Target, a bacterial FAS1 domain-containing protein: MTAADLVDTLKGEGPFTVFAPSDDAFAALPEGTVETLVKPENKDRLTAILLLHVLPGKVMAADVAGQVLDPGTAGGATVHIDGSNGVTVNAANVVTADIECTNGVIHVIDAVLLPSG

Starting design, a 69-residue minibinder: SSSFAKIFQLLLYAILNQPKSVEEGLDEIEEAAEKLKEKLGKDFDEEIIEEAKELFRDIFPILFGDEDS

A model of the two together, with the target as the first chain:
């Protein structure tokens, strides 16, 4: 899908769900990863990573408890959510769930979500 | 580093709030520093906020496809 399709998703009514990596999640990234992502030539990659952390719709921890699903993110890629034993998103654990905001919900995760390589 | 974690969190907050222009997104980033301090106990110094704004200007057309008004 094109960037125009991704724009339409973000311009929808909301609410949205955001997976926010903790400080420790970023510390676990390989050295040099952050320095590379902030370079102007990598803004498409930075954008893809950001959008991998955003879901359309309000997804509370209770909504996924006991379920396994692969929702599409705002970036078009899917993530694997497993609510069978706590909540995981791909390899990341949700360590603080259900932080409600005006336009959605934030879940803090212990790893940065990265596109498949 | 922890500085980029804060920048990333500010960017995600701005995206969540669906800014309609670059200018609105920059305002959302400033408000994010206050809101995330309240909700997550995180402090954001001005340098982190300004770096988040610079990145947001660069990625806004990719995220939303809009021009400055």
């Amino acid at each position: 899908m094109t960037a125009a399709d991704l724009v339409d998703t973000l311009k929808g009514e909301g609410p949205f769900t955001v997976f926010a990596p903790s400080d420790d999640a970023f510390a676990a990234l390989p050295e040099g990863t952050v320095e590379t992502l902030v370079k102007p030539e990598n803004k498409d990659r930075l954008t893809a990573i950001l959008l991998l952390h955003v879901l359309p719709g309000k997804v509370m921890a209770a909504d996924v408890a006991g379920q396994v699903l692969d929702p599409g993110t705002a970036g078009g890629a899917t993530v694997h959510i497993d609510g069978s034993n706590g909540v995981t998103v791909n390899a990341a654990n949700v360590v603080t769930a259900d932080i409600e905001c005006t336009n959605g919900v934030i879940h803090v995760i212990d790893a940065v979500l990265l596109p498949s390589g | 580093s922890s500085s980029f974690a804060k920048i990333f969190q500010l960017l995600l907050y701005a995206i969540l709030n669906q800014p309609k222009s670059v200018e609105e997104g920059l305002d959302e980033i400033e408000e994010a520093a206050e809101k995330l301090k309240e909700k997550l106990g995180k402090d954001f110094d001005e340098e982190i906020i300004e770096e988040a704004k610079e990145l947001f200007r660069d990625i806004f057309p990719i995220l939303f496809g809009d021009e400055d008004s």

The binder's first helix lies across a hydrophobic surface that includes target Val18, Pro21, Phe26 and Leu50. Helix 2 reaches the strand bearing target Ile99 and Cys101, and helix 3 meets the target helix running from Lys43 to Leu51. All structures and binding outcomes here are computed, and none has been measured. Each round mutates the baseline, the best binder so far.

## Round 1: p.Gln18Lys

Binder Gln18, in a loop, touches target Phe16 and hydrogen-bonds to target Asn103 and the backbone of Leu10 and Gly12. Lysine brings a predicted loss, so the starting design stays. It packs nearby and bonds to the backbone of target Lys11, probably a poor trade for the amide's network.

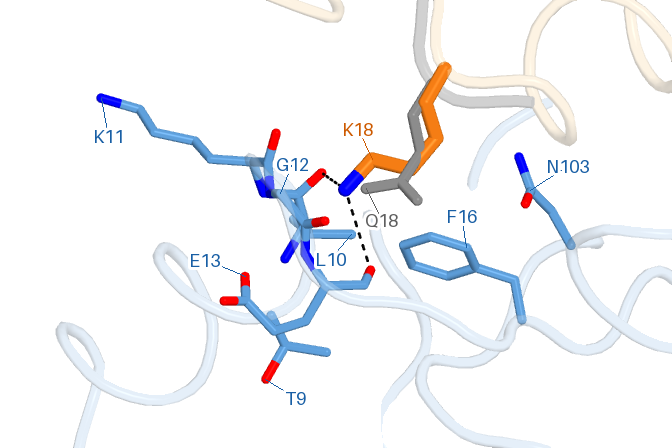
Binder p.Gln18Lys, old side chain gray and new orange, with target Leu10, Lys11, Gly12 and Asn103 in blue. In every panel, a dashed line is a polar contact in that particular model; only those that persist from model to model count as bonds in the text.

## Round 2: p.Leu16Ala + p.Ile59Leu

Binder Leu16, in helix 1, contacts target Phe16, Val18, Cys101 and Asn103, while binder Ile59 only grazes the target from helix 3. The pair gives a predicted gain and becomes the baseline. Alanine keeps just target Phe16, and the new leucine settles against target Lys43 and Leu46. Better helix 3 packing may outweigh the lost contacts, but neither mutation is tested alone.

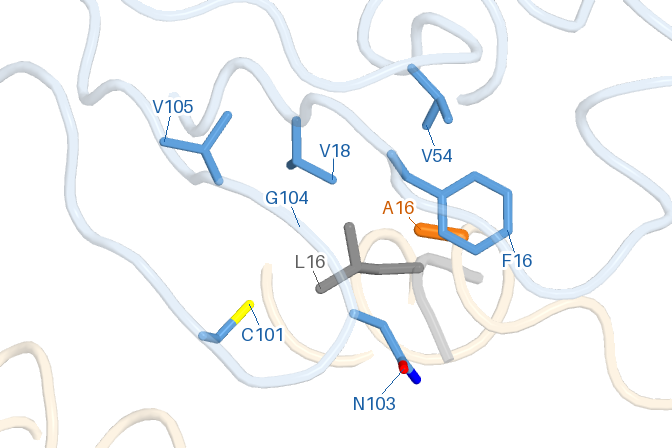
Binder p.Leu16Ala beside target Phe16, Val18, Cys101 and Asn103.

## Round 3: p.Ala16Pro + p.Leu59Ile

Binder Ala16 touches target Phe16, and binder Leu59 meets target Lys43 and Leu46. A large predicted loss follows. The binder shifts, with proline against target Val18, Cys101 and Ile106, and isoleucine against target Leu50 and Leu51. Proline may distort helix 1, though the reversion could also contribute.

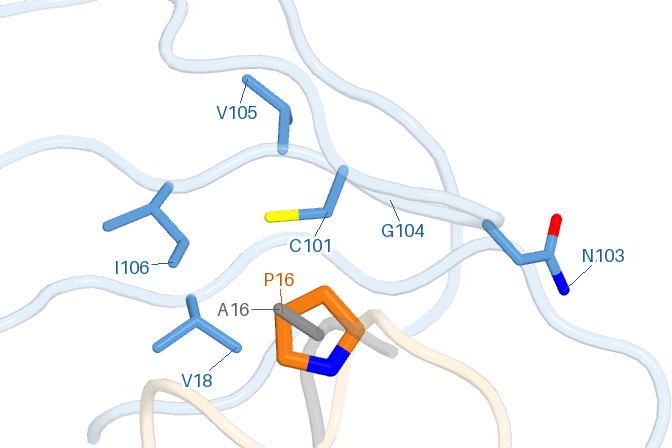
Binder p.Ala16Pro near target Val18, Cys101 and Ile106, with the old binder overlaid on the new pose.

## Round 4: p.Phe8Arg + p.Asn17Phe

In helix 1, binder Phe8 sits among target Pro21, Phe26, Ile49, Leu50 and His53, and binder Asn17 hydrogen-bonds to target Asn103. The predicted loss is large, and the binder cannot be placed reliably. Burying a charge is a likely cause, perhaps compounded by removing the hydrogen bond.

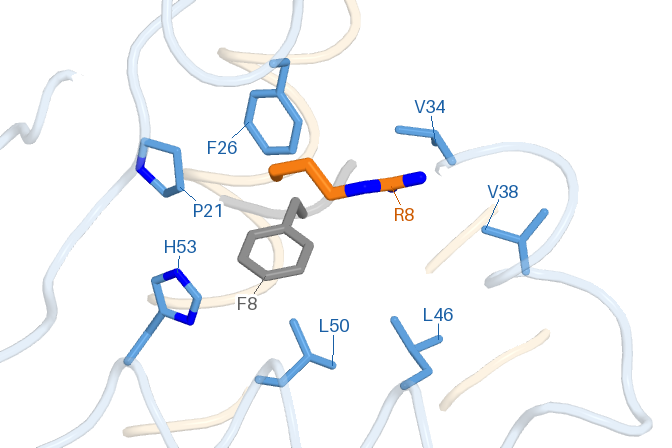
Binder p.Phe8Arg among target Pro21, Phe26, Leu50 and His53.

## Round 5: p.Leu59Phe

An aromatic ring replaces binder Leu59, which rests on target Lys43 and Leu46. The result is a predicted loss. Phenylalanine meets target Thr47 and Leu50 instead and the binder shifts, suggesting that the ring does not fit leucine's place.

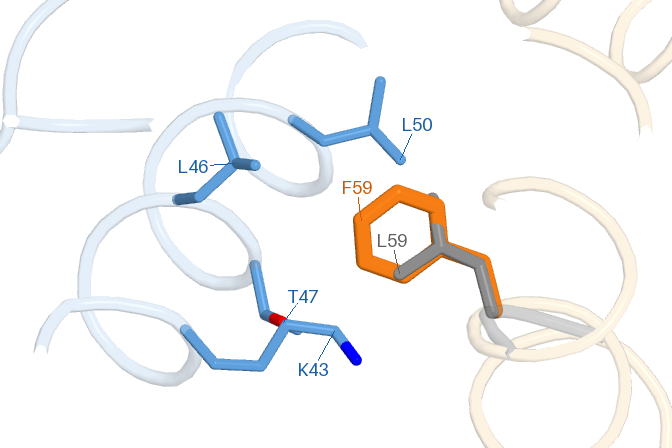
Binder p.Leu59Phe near target Lys43, Leu46, Thr47 and Leu50, with the old binder overlaid on the new pose.

## Round 6: p.Leu59Met

The same leucine, against target Lys43 and Leu46, becomes a flexible methionine, for a predicted loss. Methionine also moves to target Thr47 and Leu50, so shape seems to matter here beyond hydrophobicity.

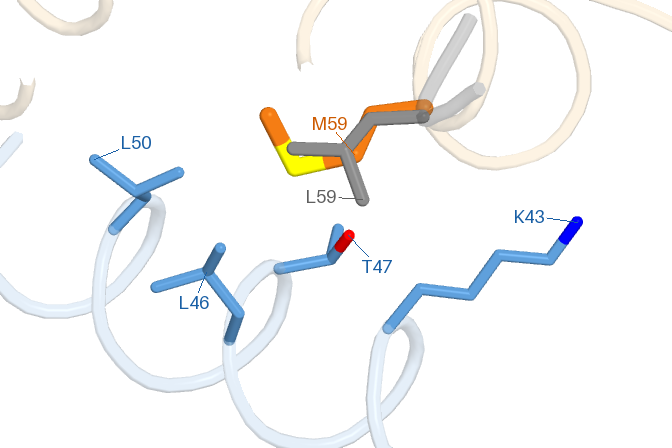
Binder p.Leu59Met near target Lys43, Leu46, Thr47 and Leu50.

## Round 7: p.Tyr13Leu

Binder Tyr13, in helix 1, leans on target Cys101. Leucine yields a predicted gain and is carried forward. It contacts target Phe16 and Ile106, while binder Leu59 picks up target Thr47. The smaller, nonpolar side chain probably fits this hydrophobic patch better.

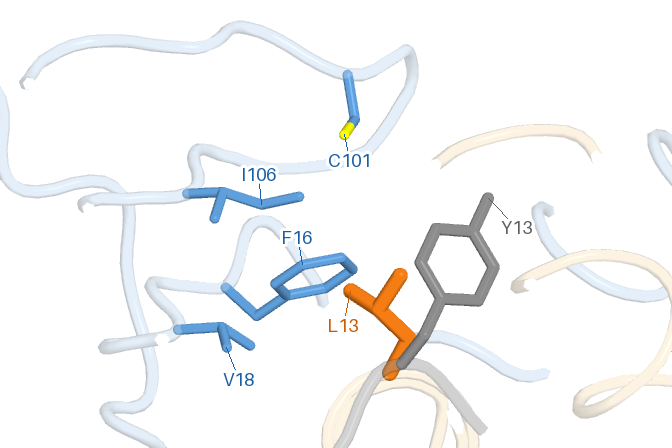
Binder p.Tyr13Leu with target Phe16, Cys101 and Ile106.

## Round 8: p.Lys35Arg + p.Leu55Trp

Binder Lys35, in helix 2, brushes target Asn103, and binder Leu55, in helix 3, contacts target Leu46. Together the mutations produce a predicted loss. Arginine reaches target Cys101 and tryptophan adds target Val38, but binder Leu59 leaves target Thr47. Tryptophan's bulk may unsettle helix 3.

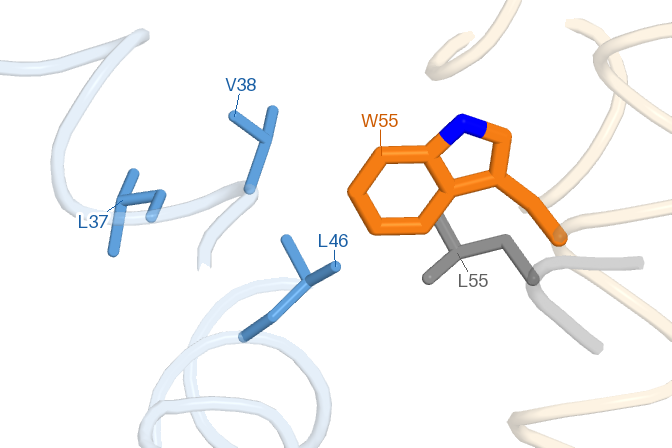
Binder p.Leu55Trp beside target Val38 and Leu46.

## Round 9: p.Ala16Asn

Binder Ala16 touches only target Phe16. Asparagine causes a large predicted loss. It adds target Val18, but binder Leu13 loses target Phe16. A polar amide may be costly on this nonpolar surface.

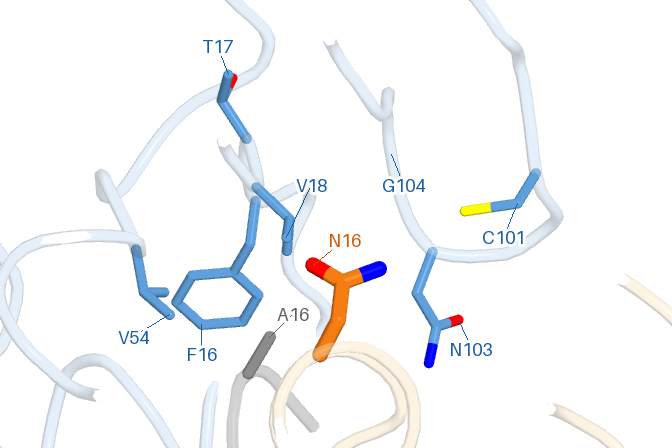
Binder p.Ala16Asn beside target Phe16 and Val18.

## Round 10: p.Leu13Met + p.Leu63Phe

Binder Leu13 lies against target Phe16 and Ile106, and binder Leu63, in helix 3, against target Thr47 and Leu51. This pair shows a large predicted loss. Methionine keeps only target Ile106, while phenylalanine adds target Leu50. Looser packing at 13 or crowding at 63 could be responsible.

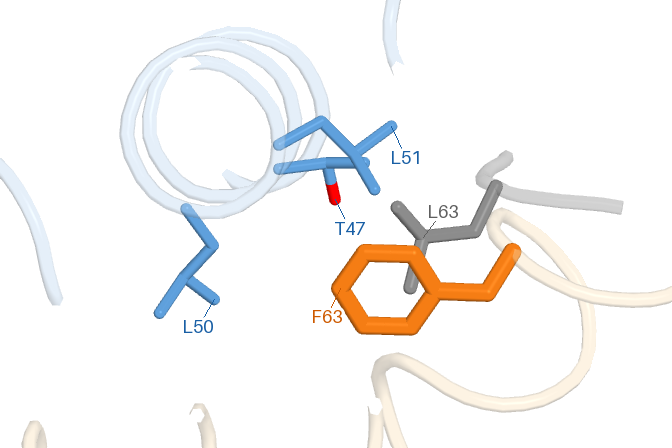
Binder p.Leu63Phe with target Thr47, Leu50 and Leu51.

## Round 11: p.Phe8Lys + p.Ile62Met

Binder Phe8 fills the site around target Phe26 and Leu50, and binder Ile62, in helix 3, contacts target Lys43 and Thr47. The outcome is a large predicted loss, with no dependable model of the complex. As in round 4, charge at position 8 is the main suspect, though it is not isolated.

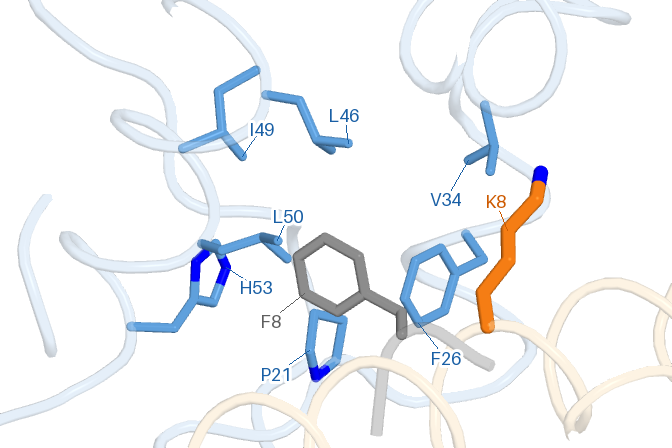
Binder p.Phe8Lys among target Pro21, Phe26, Ile49 and Leu50.

## Round 12: p.Gln18Lys

In the current baseline, binder Gln18 only skims target Lys11. Lysine leaves predicted binding about unchanged and is not kept. It just reaches target Gly12. Unlike in round 1, glutamine apparently has no hydrogen-bond network to lose.

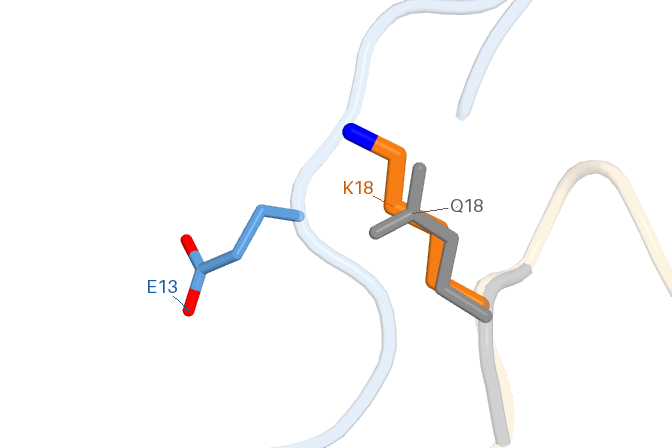
Binder p.Gln18Lys near target Glu13.

## Round 13: p.Ile15Gly + p.Glu24Val

Binder Ile15, in helix 1, contacts target Leu50, while binder Glu24, in helix 2, has no lasting target partner. A large predicted loss results, and the binder's placement becomes uncertain. Glycine removes a hydrophobic side chain and may loosen the helix, though valine's share is unknown.

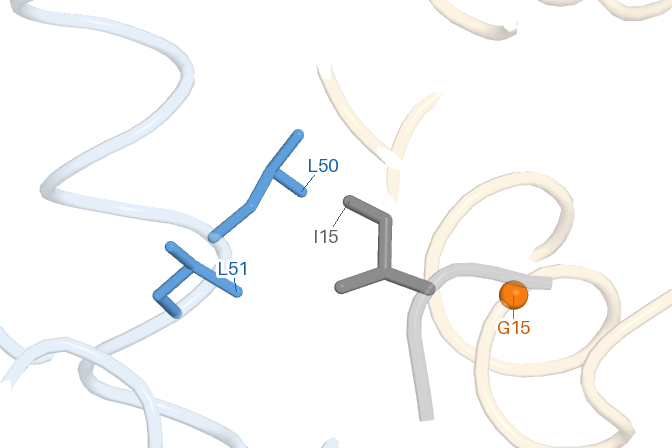
Binder p.Ile15Gly beside target Leu50 and Leu51.

## Round 14: p.Glu31Gly

Binder Glu31, in helix 2, makes no consistent contact with the target. The prediction is essentially neutral, and the baseline stays. Glycine makes none either, which may explain the tolerance.

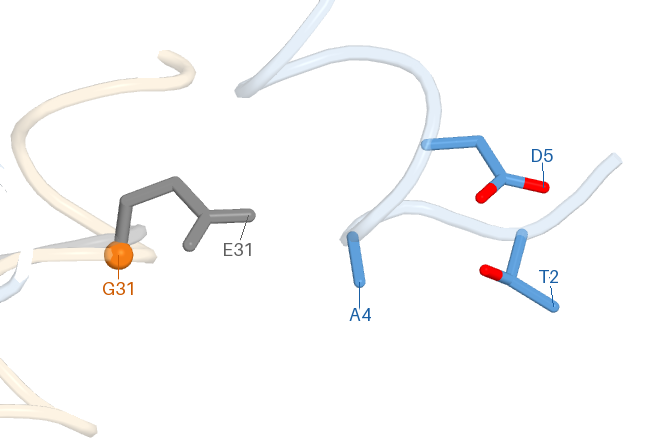
Binder p.Glu31Gly with target Thr2, Ala4 and Asp5.

## Round 15: p.Asp58Asn

Binder Asp58, in helix 3, forms a salt bridge with target Lys43. Its neutral counterpart brings a large predicted loss. Asparagine hardly reaches the lysine, and binder Leu13, Leu55 and Leu59 also lose packing. Since size scarcely changes, the charge probably anchors this helix.

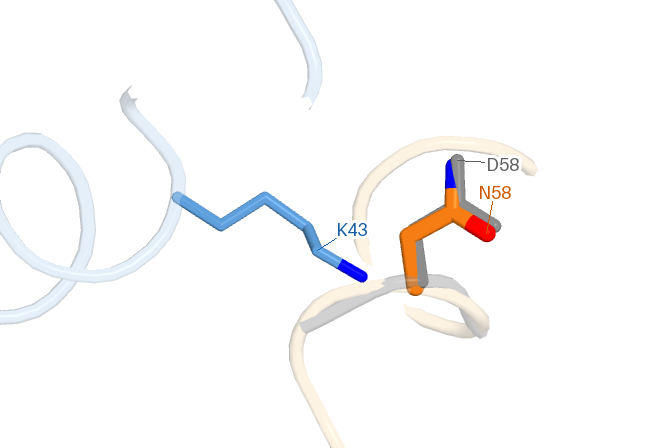
Binder p.Asp58Asn beside target Lys43.

## Round 16: p.Ile15Asp + p.Glu28Asp

Binder Ile15 rests on target Leu50, and binder Glu28, in helix 2, has no regular target contact. The predicted loss is large, and no trustworthy arrangement emerges. A carboxylate should suit that leucine poorly, which, with round 13, suggests that position 15 needs a hydrophobic side chain.

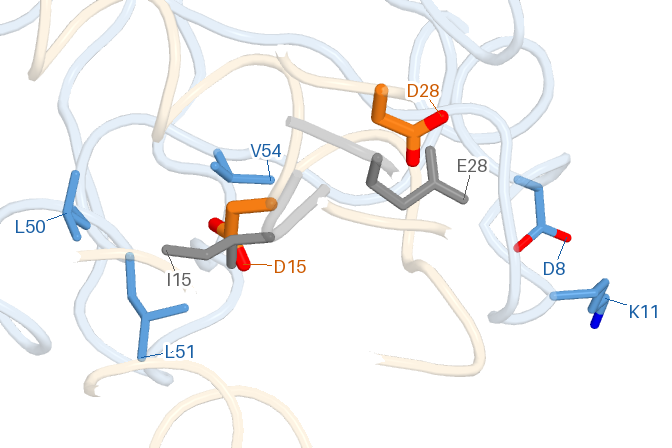
Binder p.Ile15Asp + p.Glu28Asp with target Asp8, Lys11, Leu50 and Leu51.

## Round 17: p.Ala5Pro + p.Lys42Arg

Binder Ala5, early in helix 1, touches target Asp23 and Phe26, and binder Lys42, in a loop, forms a salt bridge with that aspartate. The pair earns a predicted gain and is kept. Both new residues preserve those contacts, while binder Gln9 gains target Ala20 and binder Lys35 gains target Cys101. Proline may steady the helix start, or arginine the bridge, but the contacts do not settle which.

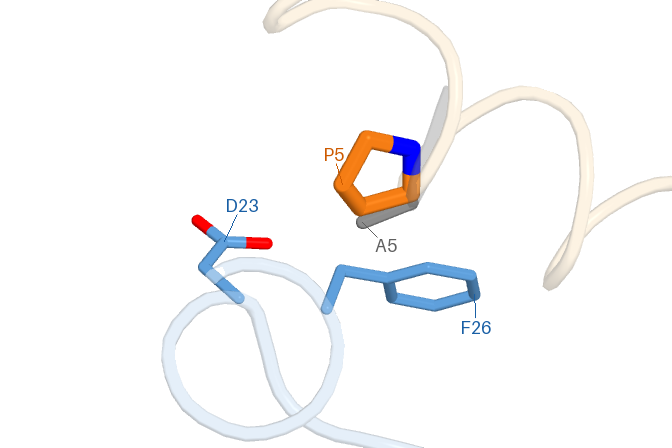
Binder p.Ala5Pro beside target Asp23 and Phe26.

## What the target wants

The best design carries p.Ala5Pro + p.Tyr13Leu + p.Leu16Ala + p.Lys42Arg + p.Ile59Leu, a large predicted gain over the start.

Final sequence: SSSFPKIFQLLLLAIANQPKSVEEGLDEIEEAAEKLKEKLGRDFDEEIIEEAKELFRDLFPILFGDEDS

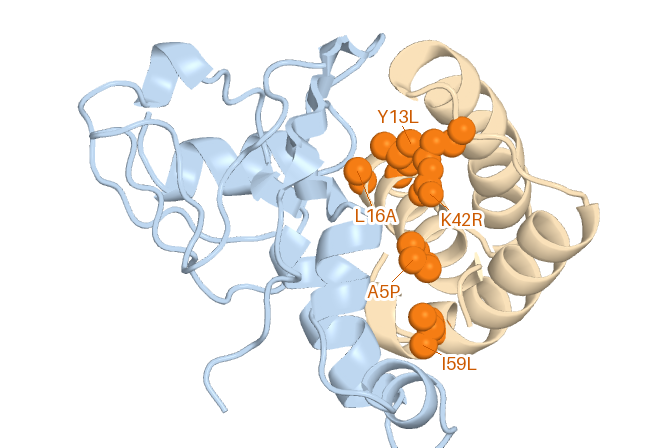
The final complex, target pale blue and binder pale orange, with side chains that differ from the start as orange spheres.

The predictions favor a hydrophobic face on helix 1, with binder Phe8 between target Phe26 and Leu50, binder Ile15 on target Leu50, and binder Leu13 on target Phe16 and Ile106. Binder Phe4, Leu11 and Leu12 complete this face but are never varied. Alanine serves at position 16.

On helix 3, they favor leucine at 59, against target Lys43 and Leu46, and a negative charge at 58 to pair with that lysine. Binder Arg42 maintains the salt bridge to target Asp23.

They argue against charge at binder positions 8 and 15, glycine at 15 and proline at 16, although each is seen only alongside another mutation. Single mutations speak more directly against asparagine at 16 or 58 and phenylalanine or methionine at 59. Here a close chemical and spatial fit appears to matter more than a longer reach.